A lone tyrosine sits amid glutamates, aspartates and histidines on a helix-and-loop surface of the target, vibriobactin-specific isochorismatase from Rhodobacterales (the sequence may be just one domain). The binder facing this acidic site is an antibody Fv.

Target: MTGQLTLEIMRRDIAEALRMPPEEIADDNHLGDLGLDSVALMQLLMRWEELQPSIEPAHLYEAETLAEWWAIVQAGRA

Starting binder: VH: EVQLVESGGGLVQPGGSLRLSCAASGFTFSDFNMHWVRQAPGKGLEWVARIRNVANIINYADSVKGRFTISADTSKNTAYLQMNSLRAEDTAVYYCARTVKLGLRLFILYWGQGTLVTVSS VL: DIQMTQSPSSLSASVGDRVTITCRASQDISKYFAWYQQKPGKAPKLLIYSVDNLQSGVPSRFSGSGSGTDFTLTISSLQPEDFATYYCQQHRTSRYTFGQGTKVEIK

A model of the two together, with the target as the first chain:
Amino acid sequence: MTGQLTLEIMRRDIAEALRMPPEEIADDNHLGDLGLDSVALMQLLMRWEELQPSIEPAHLYEAETLAEWWAIVQAGRA
Amino acid sequence: EVQLVESGGGLVQPGGSLRLSCAASGFTFSDFNMHWVRQAPGKGLEWVARIRNVANIINYADSVKGRFTISADTSKNTAYLQMNSLRAEDTAVYYCARTVKLGLRLFILYWGQGTLVTVSS
Amino acid sequence: DIQMTQSPSSLSASVGDRVTITCRASQDISKYFAWYQQKPGKAPKLLIYSVDNLQSGVPSRFSGSGSGTDFTLTISSLQPEDFATYYCQQHRTSRYTFGQGTKVEIK
């Protein structure tokens, strides 16, 4: 339950980091355009790895959108 | 040193098929997006397809969707472009390419030297 | 798809000239924009990324500017090795597109 990373947890966490409503974070938005910087990105990746230790942060680094991050998180559950 | 080497180009008749290969070295293949970009003789660049193999994220240009299939074999560090139902307008030099993240954005940085595909009767 | 329109399609210039090439996107692409140089028989080479950042090894006579939909490549003093075709490219969406190219030829 706790420790299960979901798309909506990721959306909420991004929204909090950007001080935006979650509904303004589209799956295909480039998160750098919304103001996400490298420090915030690394903090998010660390938080998500804590929730789902199977995540490989290097794989998430080479992605730009919430949809891509979510696809990588889902692939890592196998 | 990052290297990309395309192969498999040649002469093929309309309606035929061809498989291109892109042998990669000098990097961890599963970490990166791989792309195919083509250029018809005397014409500009046209993006064709990309694959992010670890998550099976694949996108195609409309001009090739349904006819071309991009794939990858991580154990061989090789990307492929299967081209079916070839048309004269598919005649081009085909480059494979790899992105790099510069800042927060991905850019195509590494290119192979290309392989020529000629579709002609 | 996002259309990228370059202007001019070709130009003739002399060594030492200041050359300006423009590119317009059909919609806002933020800074998901690059300039490539291609010489005959060679693969394209990344010149400028994120609108105005020079890639490693690119001479300082090259510069980029613009935002959103309108972008400019400038060569402040054209050199013999700069005669090539230049492409703009957007990667804001999952389906990348290039401009049609601008050929820079010796006058």

Every structure and outcome here is a computer model's prediction, not a laboratory measurement. Binder residues carry H: or L: for the heavy or light chain and are numbered sequentially along each chain, not by an antibody scheme. Target residues have no prefix. Each mutant is built on and compared with the reference, the best design so far.

Q: In CDR-H3, H:Arg105 grazes Asp33 and Glu64, while H:Leu106 packs on Glu62 and Glu64 and hydrogen-bonds to the latter through its backbone. What follows from glutamate in place of H:Arg105 and methionine in place of H:Leu106?

A: Predicted affinity decreases, and the starting design remains the reference. The model finds no reliable pose. A new negative charge beside target carboxylates is a plausible cause, though the methionine may contribute.

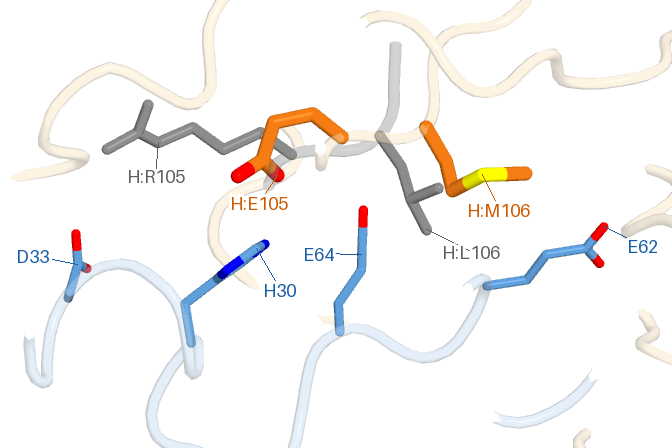
Glutamate at H:105 and methionine at H:106 near His30, Asp33, Glu62 and Glu64, with old side chains gray, new ones orange and target residues blue. In every panel, a dashed line is a polar contact in that particular model; only those that persist from model to model count as bonds in the text.

Q: H:Leu104 rests on Asp37, and L:Tyr32 in CDR-L1 lies against His30 and Asp33. How does a mutant fare with methionine in place of H:Leu104 and threonine in place of L:Tyr32?

A: It makes a predicted gain and becomes the reference. The flexible methionine reaches Gly32, Leu36 and Leu41 as well as Asp37, while the threonine only brushes the tyrosine's partners. H:Arg105 gains a salt bridge to Asp33 and L:His91 a hydrogen bond to Glu64, although H:Lys101 loses its backbone bond to Glu62. Better nonpolar packing and charge pairing may both help.

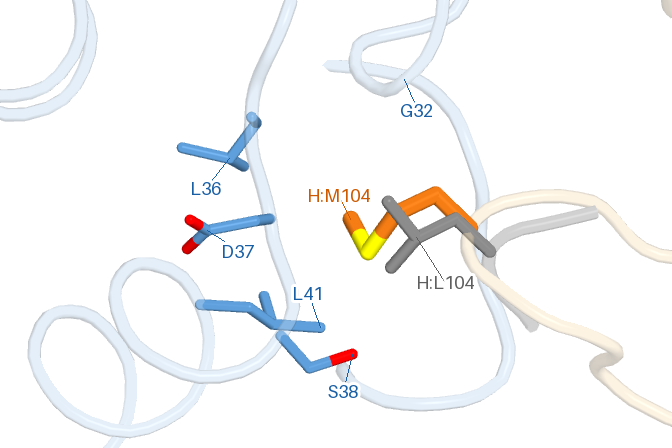
Methionine at H:104 with Gly32, Leu36, Asp37 and Leu41.

Q: In CDR-H1, H:Asp31 hydrogen-bonds to His59 and H:Phe32 packs on Glu62. What about asparagine in place of H:Asp31 and histidine in place of H:Phe32?

A: Predicted affinity increases, and both replacements carry forward. The asparagine lies on Ala58, and the histidine keeps the ring contact with Glu62 while adding a hydrogen bond. H:Ser30 settles against His59, and H:Lys101 recovers its Glu62 bond but loses one to Ala63. A polar ring probably suits a carboxylate better than a phenyl ring does, and shedding a negative charge may also help.

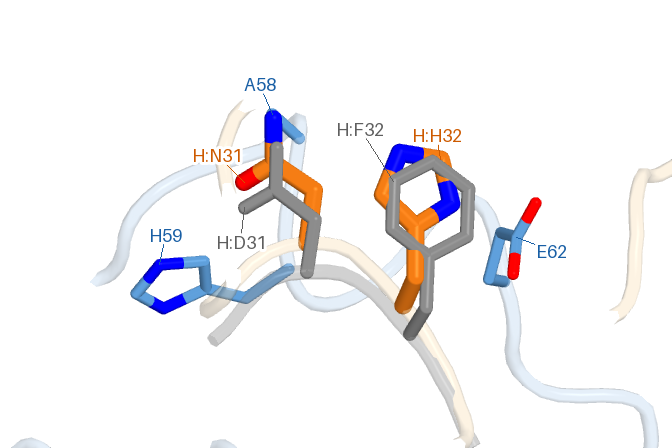
Asparagine at H:31 and histidine at H:32 with Ala58, His59 and Glu62.

Q: H:Asn31 touches Ala58, and H:Arg52 in CDR-H2 packs on His59 and bonds to its backbone. What happens with aspartate in place of H:Asn31 and leucine in place of H:Arg52?

A: Predicted affinity is about level, so the reference stands. The aspartate bonds to His59, the leucine packs on Glu62 and Ile72, and H:Asn33 gains bonds to Glu62. Meanwhile H:Ser30 releases His59 and H:Lys101 loses its Glu62 bond. The exchanges appear to cancel.

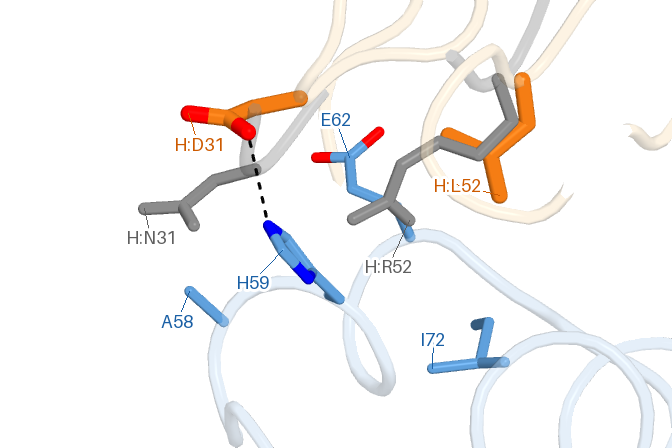
Leucine at H:52 and aspartate at H:31 with Ala58, His59, Glu62 and Ile72.

Q: In CDR-L3, L:His91 hydrogen-bonds to Glu64 and L:Arg92 forms a salt bridge with Asp33. What comes of asparagine in place of L:His91 and lysine in place of L:Arg92?

A: The result is a predicted gain and a new reference. The lysine preserves the salt bridge, the asparagine has no lasting target contact, and H:Arg105 gains a hydrogen bond to His30. However, H:Asn33 and H:Lys101 lose bonds to Glu62, and H:Arg52 stops packing on His59. The contacts do not readily explain the gain.

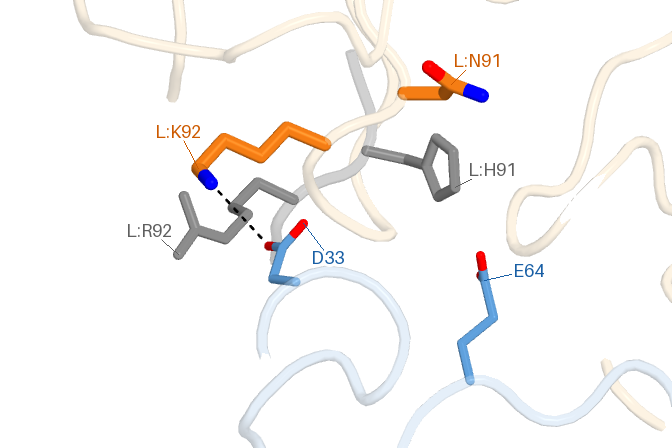
Lysine at L:92 and asparagine at L:91 with Asp33 and Glu64.

Q: H:Val54 sits against His59 and Ile72, whereas H:Val100 hardly reaches Glu62. What is the effect of lysine in place of H:Val54 and asparagine in place of H:Val100?

A: A large predicted loss leaves the reference unchanged. No dependable pose emerges. A long, charged side chain may fit poorly against Ile72, or the asparagine may disturb the shape of CDR-H3.

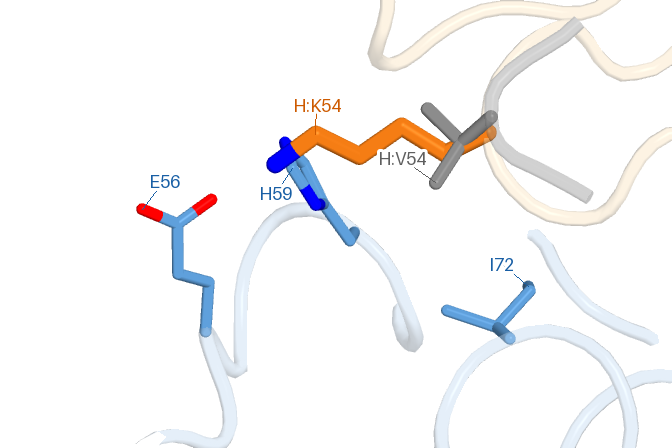
Lysine at H:54, overlaid on the reference pose, with Glu56, His59 and Ile72.

Q: H:Asn31 lies on Ala58, and H:Met104 spans Gly32, Leu36, Asp37 and Leu41. Where do proline in place of H:Asn31 and arginine in place of H:Met104 lead?

A: Predicted affinity decreases sharply, and neither is kept. The proline touches Ala58 and His59, but the arginine meets only Gly32 and Gly35. The L:Lys92 salt bridge and the H:Ile57 contact with Ala71 also disappear. Even on an acidic target, a charge probably cannot substitute for nonpolar packing on leucines, though proline may also strain CDR-H1.

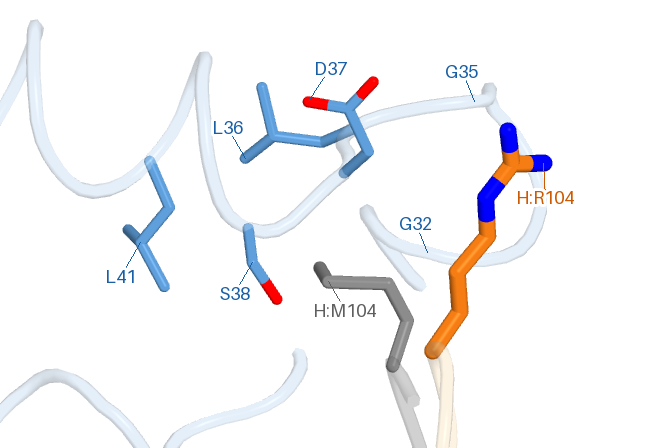
Arginine at H:104 with Gly32, Gly35, Leu36, Asp37 and Leu41.

Q: With H:Asn31 on Ala58 and H:Val54 on His59 and Ile72, what results from aspartate in place of H:Asn31 and isoleucine in place of H:Val54?

A: There is little predicted change, and the reference stays. Each new residue keeps its predecessor's partners, although H:Ser30 no longer packs on His59. Isoleucine is branched and nonpolar like valine, and aspartate is shaped like asparagine, which may explain the tolerance.

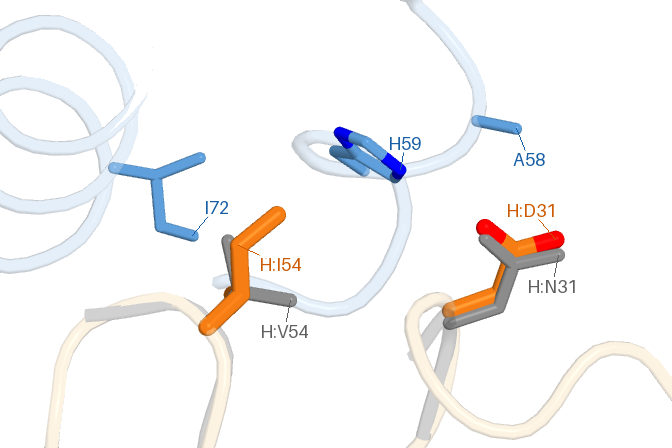
Isoleucine at H:54 and aspartate at H:31 with Ala58, His59 and Ile72.

Q: At the same spots, facing Ala58, His59 and Ile72, how about histidine in place of H:Asn31 and threonine in place of H:Val54?

A: This mutant shows a predicted loss and is set aside. The histidine packs on Ala58 and His59, while the threonine leaves Ile72 and only skims His59 and Ala75. H:Arg52 moves onto Ile72, and H:Ser30 loses its His59 packing. Threonine has valine's shape, so its polarity may be the trouble, but the histidine cannot be ruled out.

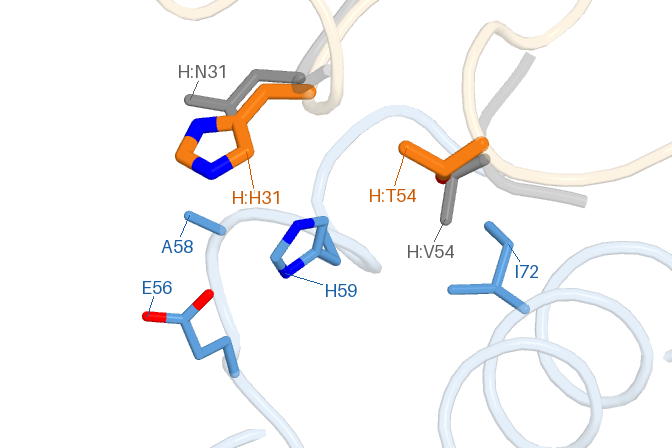
Histidine at H:31 and threonine at H:54 with Ala58, His59 and Ile72.

Q: H:Arg52 bonds to the backbone of His59, and H:Lys101 packs on Tyr61 and bonds to its backbone. What do histidine in place of H:Arg52 and threonine in place of H:Lys101 bring?

A: They bring a steep predicted loss, so the reference holds. Both backbone bonds survive, the histidine packs on Glu62 and Ile72, and the threonine bonds to Glu62. However, the Tyr61 packing and the H:His32 bond to Glu62 vanish, and H:Asn31 takes over His59 from H:Ser30. The new contacts probably cannot offset giving up positive charges and the lysine's long reach.

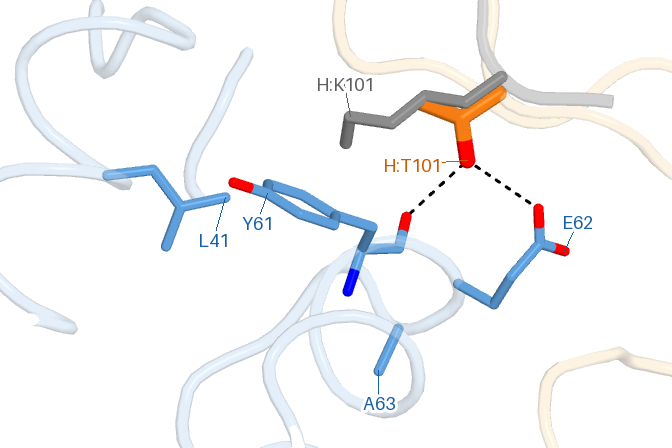
Threonine at H:101 with Leu41, Tyr61, Glu62 and Ala63.

Q: H:His32 packs on and bonds to Glu62, and H:Met104 covers Gly32, Leu36, Asp37 and Leu41. What if the starting residues return, with phenylalanine in place of H:His32 and leucine in place of H:Met104?

A: Predicted affinity decreases greatly, and the reference is retained. The phenylalanine packs on Glu62 without a hydrogen bond, and the leucine reaches only Gly32 and Asp37. H:Arg105 loses its His30 bond, while H:Asn33 and H:Thr99 gain bonds to Glu62. The histidine and methionine evidently matter as a pair, but their individual shares are unknown.

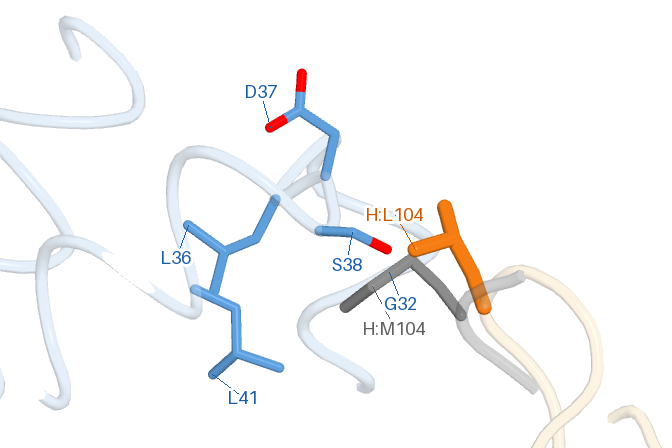
Leucine at H:104 with Gly32, Leu36, Asp37 and Leu41.

Q: H:Arg105 bonds to His30 and pairs with Asp33, while H:Leu106 lies across Glu62 and Glu64. How do leucine in place of H:Arg105 and valine in place of H:Leu106 perform?

A: The predicted loss is large, and both are dropped. The leucine packs on His30, Gly32 and Asp33 but can form neither polar interaction, and the shorter valine touches only Glu64. CDR-H1 also loses contact with Ala58 and His59. Nonpolar contact seems a poor substitute for a salt bridge here, though the valine may share the cost.

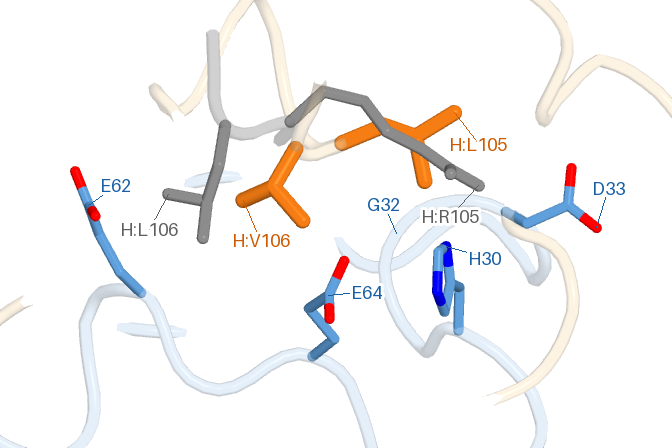
Leucine at H:105 and valine at H:106 with His30, Asp33, Glu62 and Glu64.

Q: H:Asn31 meets Ala58, and H:Leu106 meets Glu62 and Glu64. What follows from methionine in place of H:Asn31 and glycine in place of H:Leu106?

A: Predicted affinity decreases markedly, leaving the reference in place. The model cannot settle on a pose. Glycine removes the packing side chain and may loosen CDR-H3, while the methionine's role is unresolved.

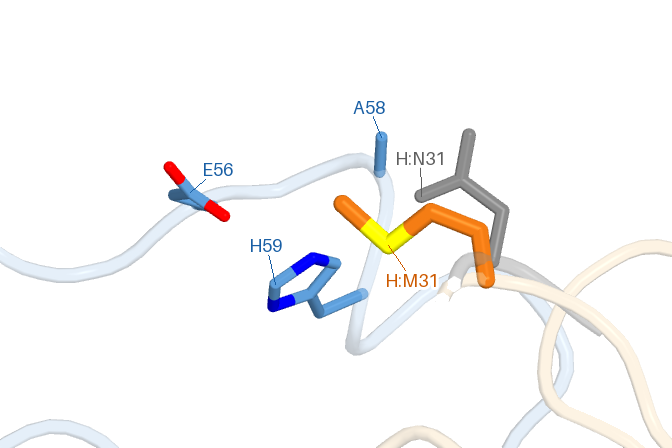
Methionine at H:31, overlaid on the reference pose, with Glu56, Ala58 and His59.

Q: H:Arg50 forms a salt bridge with Glu68, and H:Leu106 packs on Glu62 and Glu64. What happens with histidine in place of H:Arg50 and isoleucine in place of H:Leu106?

A: The reference stays, as this mutant suffers a heavy predicted loss. The histidine makes no stable target contact, whereas the isoleucine keeps the leucine's partners and adds a backbone bond to Glu64. The missing salt bridge is a likely cause, since histidine is shorter and mostly neutral, although the replacements are not tested separately.

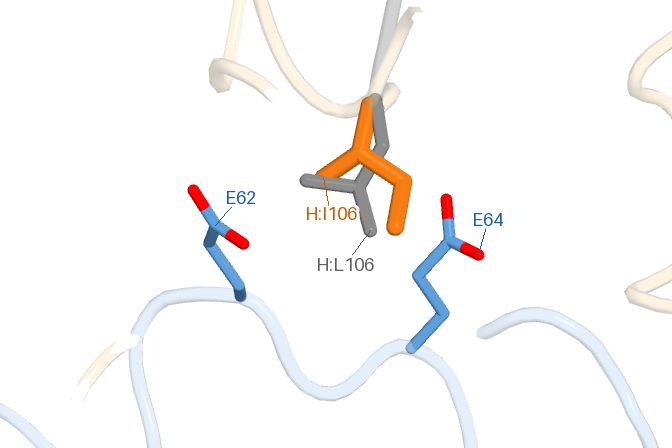
Isoleucine at H:106 with Glu62 and Glu64.

Q: H:His32 engages Glu62, and H:Val54 contacts His59 and Ile72. What is the outcome of alanine in place of H:His32 and serine in place of H:Val54?

A: Predicted affinity decreases substantially, and neither carries forward. The alanine loses Glu62, and the serine keeps His59 but not Ile72. H:Ser30 lets go of His59, and H:Asn31 shifts there from Ala58. Both side chains are probably too small to do their predecessors' work.

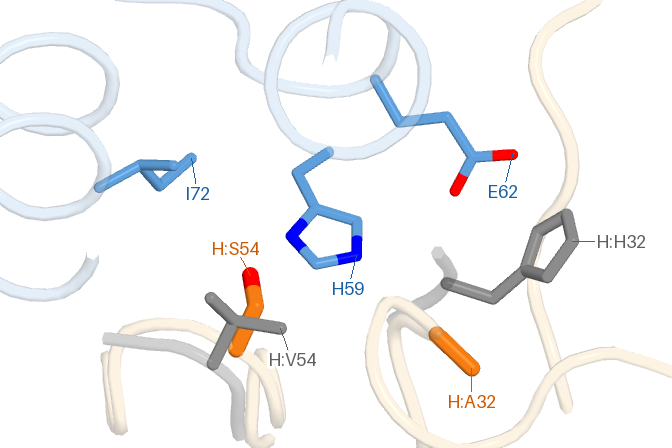
Serine at H:54 and alanine at H:32 with His59, Glu62 and Ile72.

Q: H:Ala55 nestles against Ala71 and Ile72, and H:Thr99 just brushes Glu62. What comes of valine in place of H:Ala55 and asparagine in place of H:Thr99?

A: A predicted loss results, with no change of reference. The valine keeps Ile72, but both it and H:Ile57 lose Ala71, while the asparagine remains marginal. The extra bulk may push CDR-H2 off the target helix.

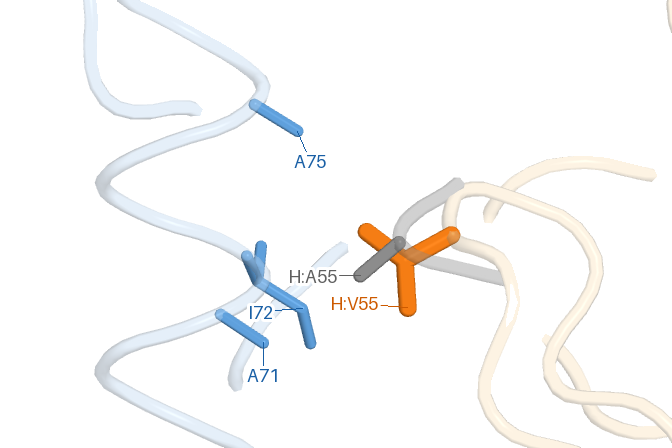
Valine at H:55 with Ala71, Ile72 and Ala75.

Q: H:Asn31 rests on Ala58, and H:Ile57 on Glu68 and Ala71. What about leucine in place of H:Asn31 and valine in place of H:Ile57?

A: Predicted affinity decreases strongly, and the reference survives. The leucine packs on Ala58 and His59, while H:Ser30 loses its packing there. The valine retains Glu68 but not Ala71. Shortened reach may contribute, but these modest changes do not fully explain so large a loss.

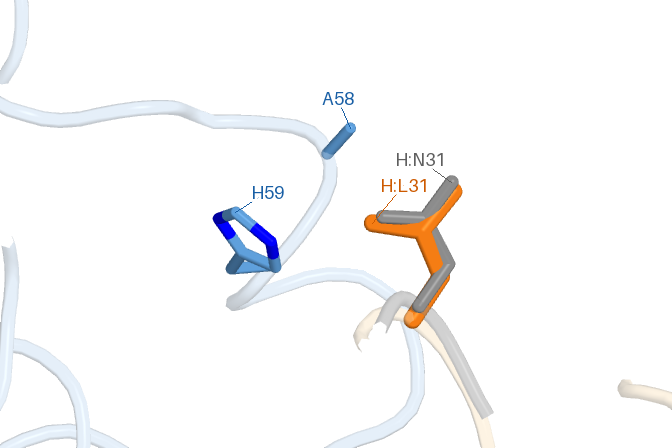
Leucine at H:31 with Ala58 and His59.

The best design overall is the fifth mutant, which carries H:Asn31, H:His32, H:Met104, L:Thr32, L:Asn91 and L:Lys92. It shows a large predicted gain over the start and has a confidently modelled interface.

Final binder: VH: EVQLVESGGGLVQPGGSLRLSCAASGFTFSNHNMHWVRQAPGKGLEWVARIRNVANIINYADSVKGRFTISADTSKNTAYLQMNSLRAEDTAVYYCARTVKLGMRLFILYWGQGTLVTVSS VL: DIQMTQSPSSLSASVGDRVTITCRASQDISKTFAWYQQKPGKAPKLLIYSVDNLQSGVPSRFSGSGSGTDFTLTISSLQPEDFATYYCQQNKTSRYTFGQGTKVEIK

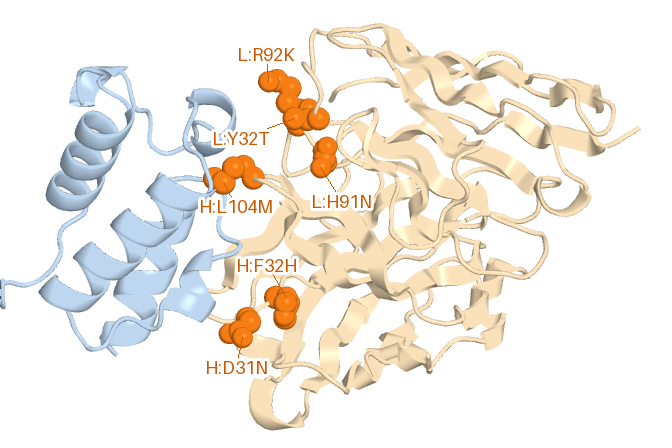
The whole final complex, with the target pale blue, the binder pale orange and side chains that differ from the start as orange spheres.

Because the replacements come in pairs, single-position preferences are inferences. The predictions favor positive charges facing the target's acids, with H:Arg50 at Glu68 and both H:Arg105 and L:Lys92 at Asp33. They also favor H:Lys101 along Tyr61, a hydrogen-bonding ring at H:32 for Glu62, and leucine at H:106 across Glu62 and Glu64. His59 is held by H:Ser30 and H:Arg52, though leucine at H:52 is tolerated alongside aspartate at H:31.

The nonpolar patches call for a close fit: methionine at H:104 for Leu36 and Leu41, valine or isoleucine at H:54 for Ile72, and small H:Ala55 with longer H:Ile57 at Ala71. Asparagine or aspartate suits H:31. The predictions argue against giving up the salt bridges, putting an acid at H:105, placing polar or charged groups at H:54 or H:104, enlarging H:55, and trimming H:32, H:57 or H:106.